# Reshaping a minibinder for an IrrE N-terminal-like domain-containing protein

The target is an IrrE N-terminal-like domain-containing protein.

Target sequence: MSSDYQFRGQRVSPLAEAQIQNSAIILCEVLGFKPSRSKNKKFDVCFERLAEYGITLDPVEDRDWSSATHLSIIGHYDPQTLTIRVPNSKYVEACKGDRTALAILFHELGHLVLGHQPSMHFSVMPPTQAEDAEWQADMFAEYALAHLNYEMRQLTFDFY

Starting binder: ARREDLSPEERAEVARRIAGIEDRLADFFRRRLGIDRPMTYEERLARINAVIQNSTDKELLLRAMLARTDALRLHDLEAL

Computed backbone of the complex, before any changes:
Amino acid sequence: MSSDYQFRGQRVSPLAEAQIQNSAIILCEVLGFKPSRSKNKKFDVCFERLAEYGITLDPVEDRDWSSATHLSIIGHYDPQTLTIRVPNSKYVEACKGDRTALAILFHELGHLVLGHQPSMHFSVMPPTQAEDAEWQADMFAEYALAHLNYEMRQLTFDFY
Amino acid sequence: ARREDLSPEERAEVARRIAGIEDRLADFFRRRLGIDRPMTYEERLARINAVIQNSTDKELLLRAMLARTDALRLHDLEAL
């Protein structure tokens, strides 16, 4: 008997990888994210365009982040206000093209674009990977990064 | 306030009241004629999903996906 899937996030409607990939590509192309061979990438222009769509990206001073979260999380999406919060250092790193920092931002954007809401529903069926909001957000981030010519990571372990 | 020389605030209030009357009349004629009514959540979501399924315009697709997120958010707030 295969082991039960360990749920990492809230249970959501399932999405196929192709649906997640398409959504990630659309976000990147509309915001102007493009592959760059320059080591001094300038993704800040792309992230700044989020405001045109009513999305708030809030880089939080690192000391305030540490105080509020006790370093238990590395990014946050608030569905009530359509606000994404990250440590300012991670925002700066992402704007320069750091893969780990970009993955954090694209993960939170994945929650927003894929419509993840804090909802509870009771199901007698065991959850599947496709129903895990955290898996969907991870896949969104990996497909966004793949669109920018970063190597995809294996998605069988937790983020750091 | 004088009859003929309303203050700017008084003029704004009269304009709001007139607009409110005009809105009620437009709504009355819509209902009487059967031309239009406010969309339900389900109708709004169905239109949004139709755009997502049928459009090749990426700007419109992104706006539709974000409209879906906003509709889900507002629906959850109303359920509270």

Every structure and outcome here comes from computational prediction, and none is measured.

## Along the binder's third helix

Round 1. How does D76Q alter the way the binder recognises the target?

Prediction: Recognition is essentially unchanged. Binder Asp76 only grazes target Gln117, while glutamine hydrogen-bonds to the backbone of target Pro118. The new bond brings no clear benefit, so the starting binder remains the working design.

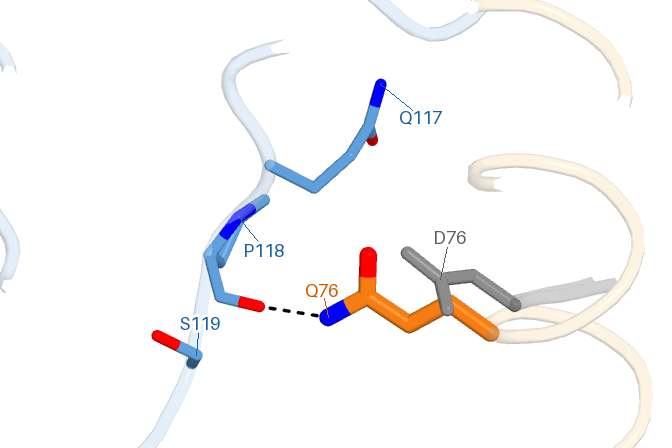
D76Q beside target Gln117 and Pro118, with the old side chain in gray, the new one in orange and target residues in blue. In every panel, a dashed line is a polar contact in that particular model; the text counts only contacts that most of the models share.

Round 2. How would binding shift if the binder took on L66M and T69L?

Prediction: It would likely weaken sharply. Binder Leu66 rests against target Tyr53 and Ile55, and binder Thr69 hydrogen-bonds to the backbone of target Leu112 while touching Gly115. The variant cannot be placed reliably, and the blame cannot be divided between its substitutions. Both are dropped.

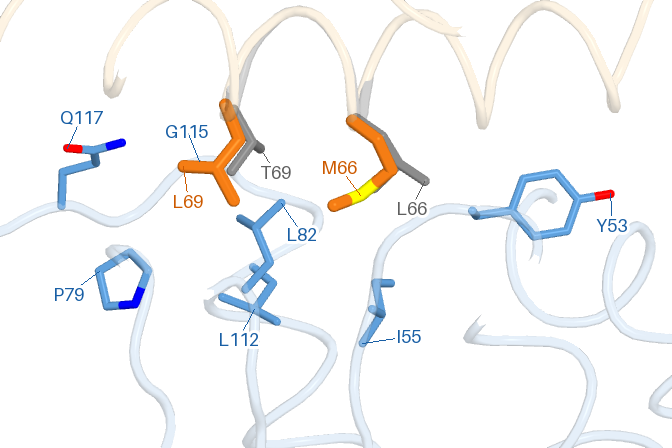
L66M and T69L near target Tyr53, Ile55, Leu112 and Gly115.

Round 3. Is M65E expected to be a gain-of-affinity substitution?

Prediction: No, it greatly reduces affinity. Binder Met65 lies against target Ser23, Ile26 and Val113, and with glutamate no dependable complex emerges. Burying a charge on this mostly nonpolar patch is probably costly, so Met65 stays.

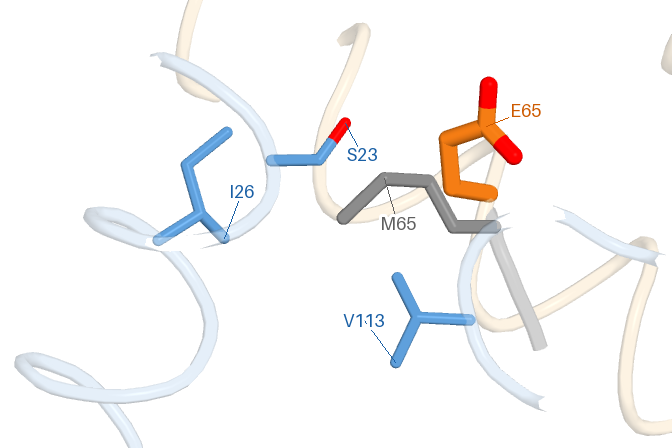
M65E overlaid on the working design's pose, with target Ser23, Ile26 and Val113.

## Around the target's Tyr53 and Ile26

Round 4. How does E59D affect recognition of the target?

Prediction: Recognition stays about the same. Binder Glu59 both leans on and hydrogen-bonds to target Tyr53. The shorter aspartate keeps only the bond, suggesting that the packing adds little. The working design keeps Glu59.

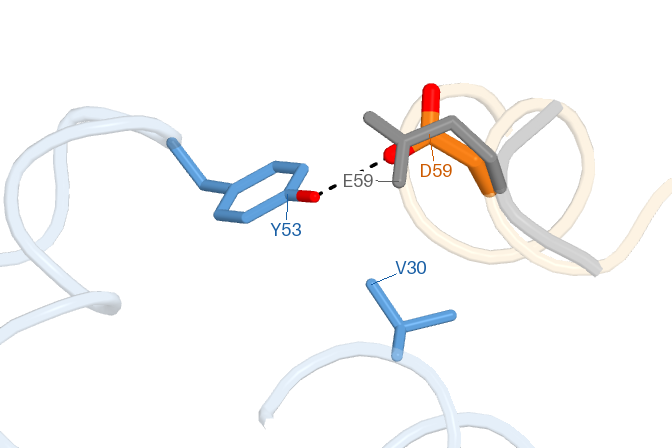
E59D beside target Val30 and Tyr53.

Round 5. What would happen to binding if the binder took on M65V?

Prediction: It would likely become much weaker. Valine is nonpolar, yet the binder again finds no convincing fit, and Met65 is retained. Together with M65E, this suggests that the patch at target Ser23, Ile26 and Val113 needs both reach and hydrophobicity.

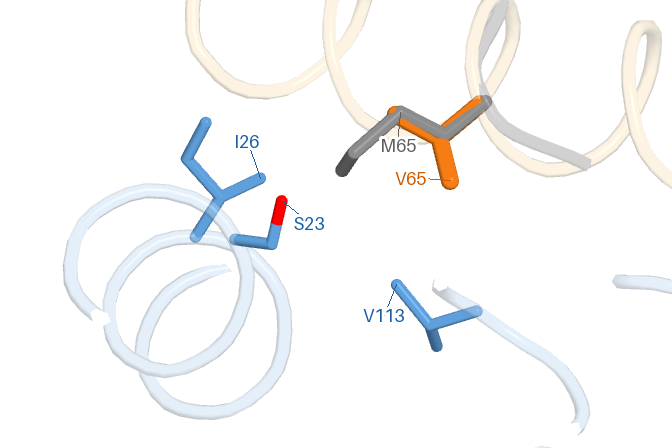
M65V facing target Ser23, Ile26 and Val113.

Round 6. Is R63K predicted to raise affinity?

Prediction: No, affinity is about unchanged. Lysine lies against target Tyr53 as binder Arg63 does, offering a similar long, positively charged side chain. Binder Arg73 gains a hydrogen bond to the backbone of target Gln80, to no evident advantage. Arg63 stays.

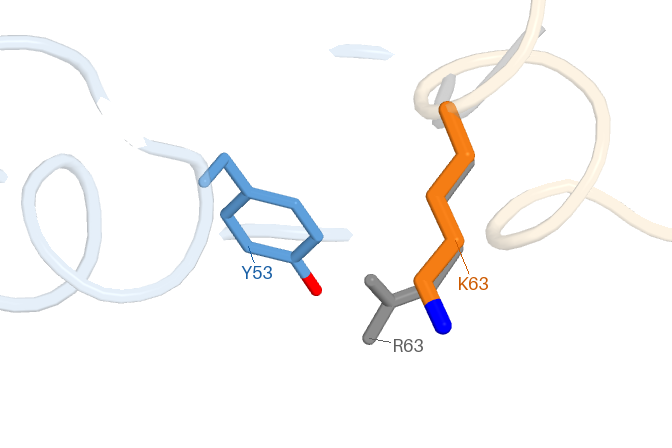
R63K beside target Tyr53.

Round 7. How do R63V and R68P alter recognition?

Prediction: Recognition worsens severely. Binder Arg63 contacts target Tyr53, and binder Arg68 hydrogen-bonds to the backbone of target Val113. The variant has no trustworthy placement and is set aside. Proline may disrupt the third helix, although the valine could also contribute.

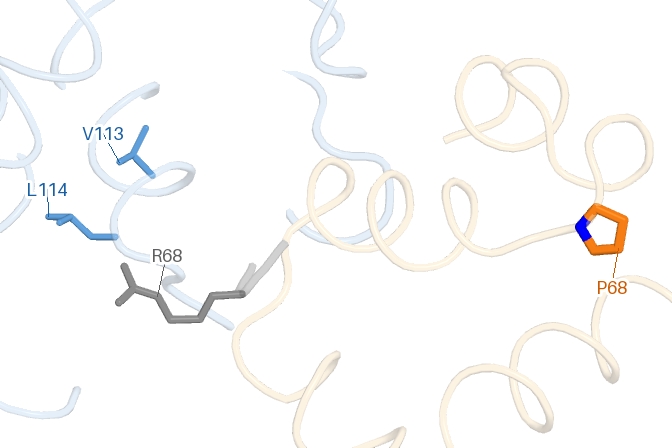
R68P overlaid on the working design's pose, near target Val113 and Leu114.

Round 8. How would binding shift with K58V?

Prediction: It would likely weaken a great deal. Binder Lys58 touches target Ile26 and Glu29 and forms a salt bridge with the latter. Valine meets target Val30 instead, the binder shifts, and its Leu72 leaves target Gln117. The charge pair plausibly anchors this end of the helix, and Lys58 is kept.

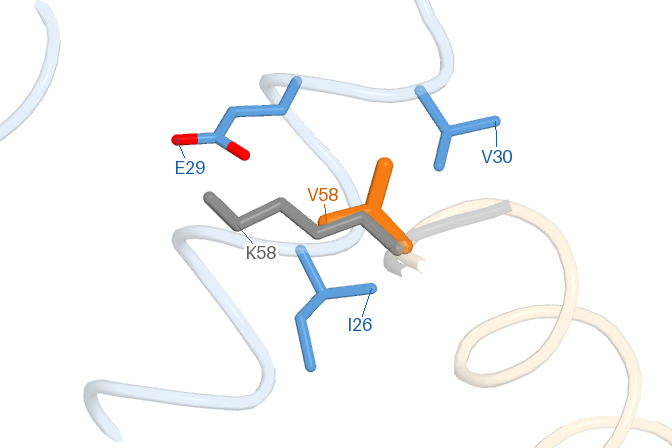
K58V near target Ile26, Glu29 and Val30.

## The target's stretch from Leu112 to Gln117

Round 9. Are R68E and L72A expected to bring a gain in affinity?

Prediction: No, they reduce it heavily. Glutamate cannot donate the hydrogen bond that binder Arg68 gives the backbone of target Val113, and alanine lacks the bulk that binder Leu72 lays on target Gly115 and Gln117. Either could explain why no reliable complex appears. Neither is kept.

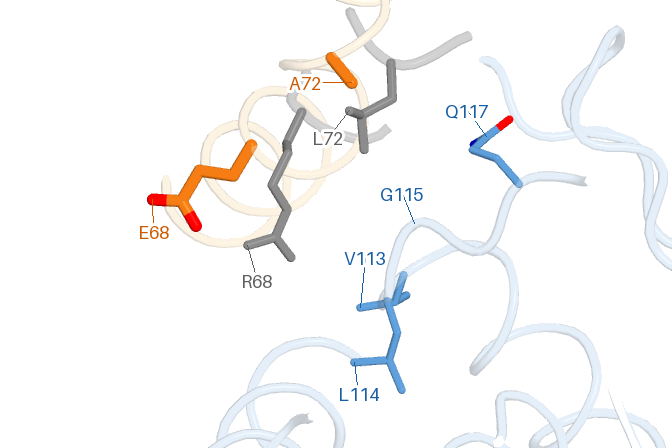
R68E and L72A near target Val113, Gly115 and Gln117.

Round 10. How does T69I change the way the binder recognises the target?

Prediction: Recognition improves. Isoleucine gives up threonine's hydrogen bond to the backbone of target Leu112 but still touches Gly115. The binder shifts, and its Arg17, Arg63 and Arg73 gain hydrogen bonds to target Gln80, the Glu52 backbone and Gln117, respectively. Meanwhile binder Met65 leaves target Val113, and binder Leu66 leaves target Tyr53 and Ile55. The new bonds may outweigh those losses. T69I joins the working design.

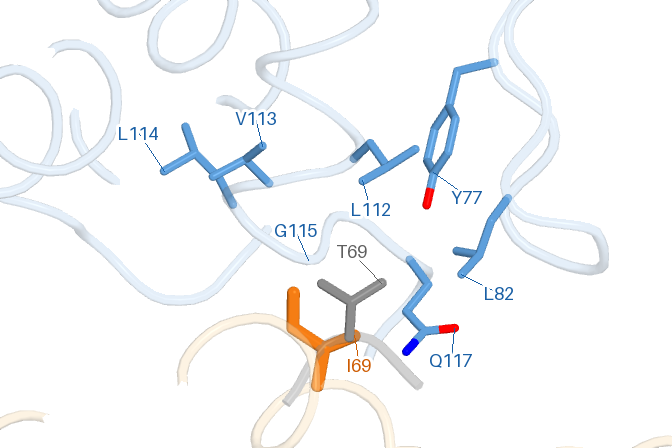
T69I among target Leu82, Leu112, Gly115 and Gln117.

Round 11. How would binding respond to R73Y?

Prediction: It would likely weaken. Binder Arg73 touches and hydrogen-bonds to target Gln117. Tyrosine contacts both Gln117 and Gln80 on the target, moving the hydrogen bond to Gln80. Its rigid ring may suit the space between these loops poorly, though the contacts alone do not settle the cause. The substitution is dropped.

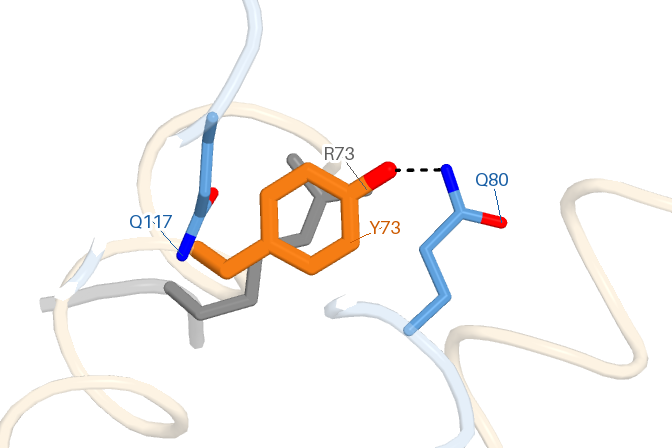
R73Y with target Gln80 and Gln117.

## The binder's first helix and the target's Gln80 loop

Round 12. Is A15E predicted to be a gain-of-affinity substitution?

Prediction: No, affinity is roughly unchanged. Neither alanine nor glutamate at binder position 15 makes lasting contact with the target. Binder Arg17 loses its hydrogen bond to target Gln80 without apparent cost. Ala15 stays.

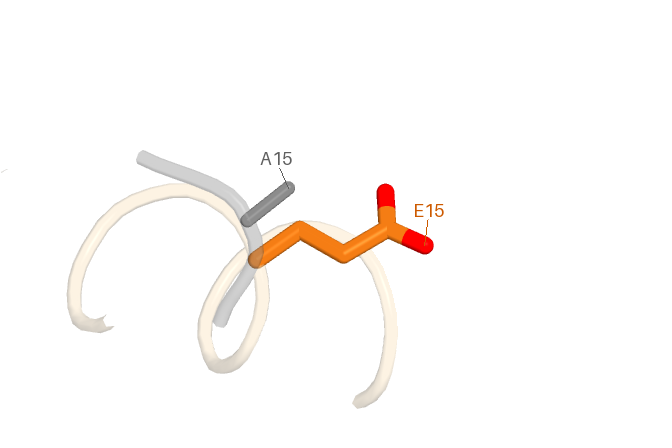
A15E, with no target residue close enough to draw.

Round 13. What do R24F and E59M do to recognition?

Prediction: Recognition becomes far worse. Binder Arg24 only brushes target Leu82, while binder Glu59 rests on and hydrogen-bonds to target Tyr53. With both charges replaced by nonpolar groups, the binder's placement is uncertain. Either substitution could be responsible, and both are discarded.

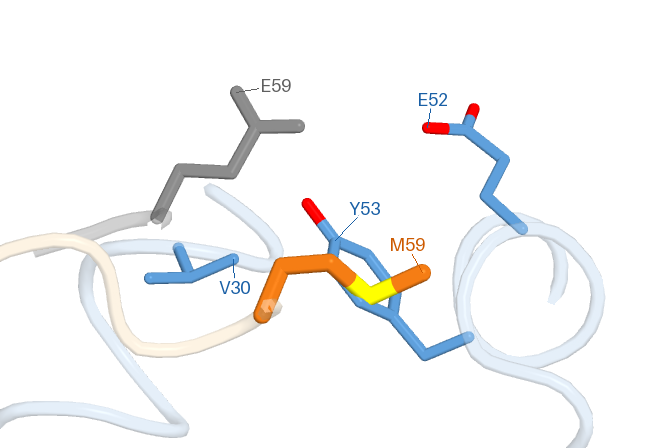
E59M overlaid on the working design's pose, near target Val30, Glu52 and Tyr53.

Round 14. How would binding shift if the binder took on R73A and D76Q?

Prediction: It would probably strengthen. Binder Ala73 trades arginine's hydrogen bond to target Gln117 for contact with Gln80. Binder Gln76 reaches target Gln117, where aspartate had no stable partner. On the first helix, binder Arg17 gains a salt bridge to target Asp78 and contact with Thr81, and binder Ile21 meets target Gln80. Binder Met65 and Ile69 lose contact with target Ser23 and Gly115, respectively.

A smaller residue at 73 may let the first helix approach the loop. However, D76Q was neutral only in an earlier design, so the credit belongs to the pair. Both enter the working design.

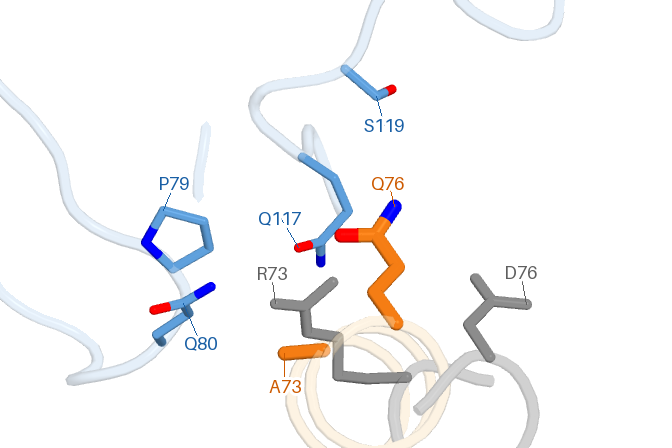
R73A and D76Q near target Pro79, Gln80 and Gln117.

Round 15. Is R24F expected to increase affinity?

Prediction: No, it cuts affinity sharply. Binder Arg24 now hydrogen-bonds to the backbone of target Gln80 and lies against Leu82, whereas phenylalanine makes no lasting contact. Binder Arg17 also loses its salt bridge, hydrogen bond and contact with target Thr81, although the contacts with target Ser23 and Gly115 return. Arg24 appears to hold the first helix against the loop, and it stays.

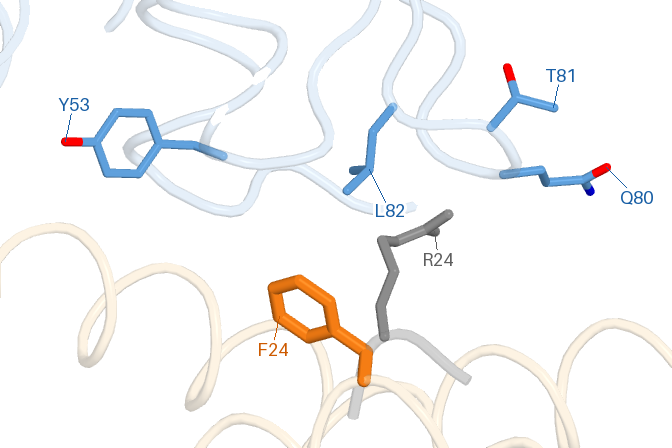
R24F near target Gln80, Thr81 and Leu82.

Round 16. How do R24Y and E59A affect recognition?

Prediction: Recognition worsens greatly. The pair replaces binder Arg24, which holds target Gln80 and Leu82, and trims binder Glu59, which touches target Tyr53. No credible complex results, and neither is adopted. Round 15 makes the loss of Arg24 a plausible cause, without clearing E59A.

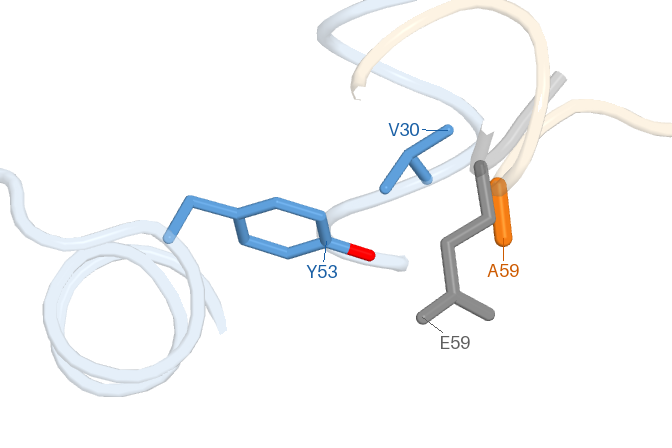
E59A beside target Val30 and Tyr53.

Round 17. How would binding change with R17E and R68K?

Prediction: It would likely be far weaker. Binder Glu17 still touches target Gln80 but loses arginine's hydrogen bond there, along with the Asp78 salt bridge and Thr81 contact. Binder Lys68 loses arginine's faint contact with target Val113. Binder Ile21 and Arg24 let go of target Gln80, and binder Lys58 leaves target Ile26, while contacts with target Ser23 and Gly115 return. Repulsion from Asp78 is a reasonable but unisolated explanation. Both arginines stay.

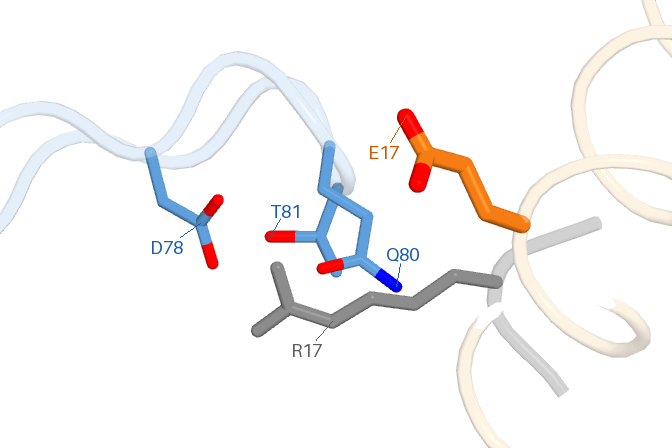
R17E facing target Asp78, Gln80 and Thr81.

## Between the target's Leu82 and Leu112

Round 18. Is I69T expected to be a gain-of-affinity substitution?

Prediction: Yes, affinity improves. Like isoleucine, binder Thr69 touches target Pro79 and Leu82 and bonds to Gln117 through its own backbone, but it replaces packing against target Leu112 with a hydrogen bond to that residue's backbone. Binder Met65 regains target Ser23, binder Leu66 exchanges target Tyr53 for Leu112, and binder Arg68 again bonds to the backbone of target Val113. The substitution is kept. Since it reverses round 10, the preferred residue here seems to depend on its neighbours, now Ala73 and Gln76 in the binder.

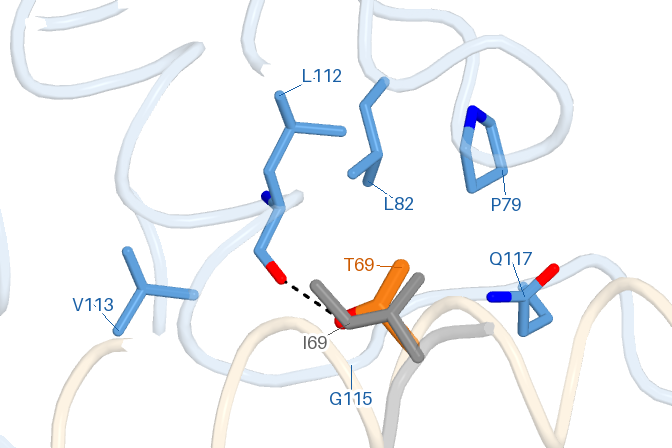
I69T among target Pro79, Leu82, Leu112 and Gln117.

## The whole interface

The best design is that of round 18. It differs from the start only by R73A and D76Q, yet is predicted to bind far better.

Final binder: ARREDLSPEERAEVARRIAGIEDRLADFFRRRLGIDRPMTYEERLARINAVIQNSTDKELLLRAMLARTDALALHQLEAL

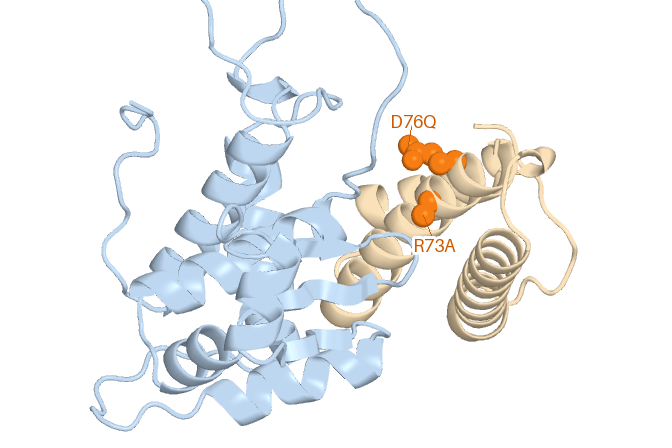
The final complex, with the target in pale blue, the binder in pale orange and the side chains changed by R73A and D76Q as orange spheres.

The predictions favor a third helix with a nonpolar core. A long, hydrophobic Met65 covers target Ile26 and Val113, flanked by the binder's Leu61, Leu62 and Leu66, while a positive Lys58 pairs with target Glu29. Further along, they favor a small Ala73 together with a neutral, polar Gln76, and in that setting Thr69 and Arg68 donate hydrogen bonds to the target's backbone. On the first helix, they favor Arg17 opposite target Asp78 and Arg24 reaching the backbone of target Gln80.

Conservative changes at binder positions 59 and 63 appear tolerated, as does glutamate at 15. The predictions argue against a short or charged residue at 65, valine at 58, and aromatic rings at 24 or 73. On the less certain evidence of paired substitutions, they also discourage an acid at 17 or 68 and a proline within the third helix.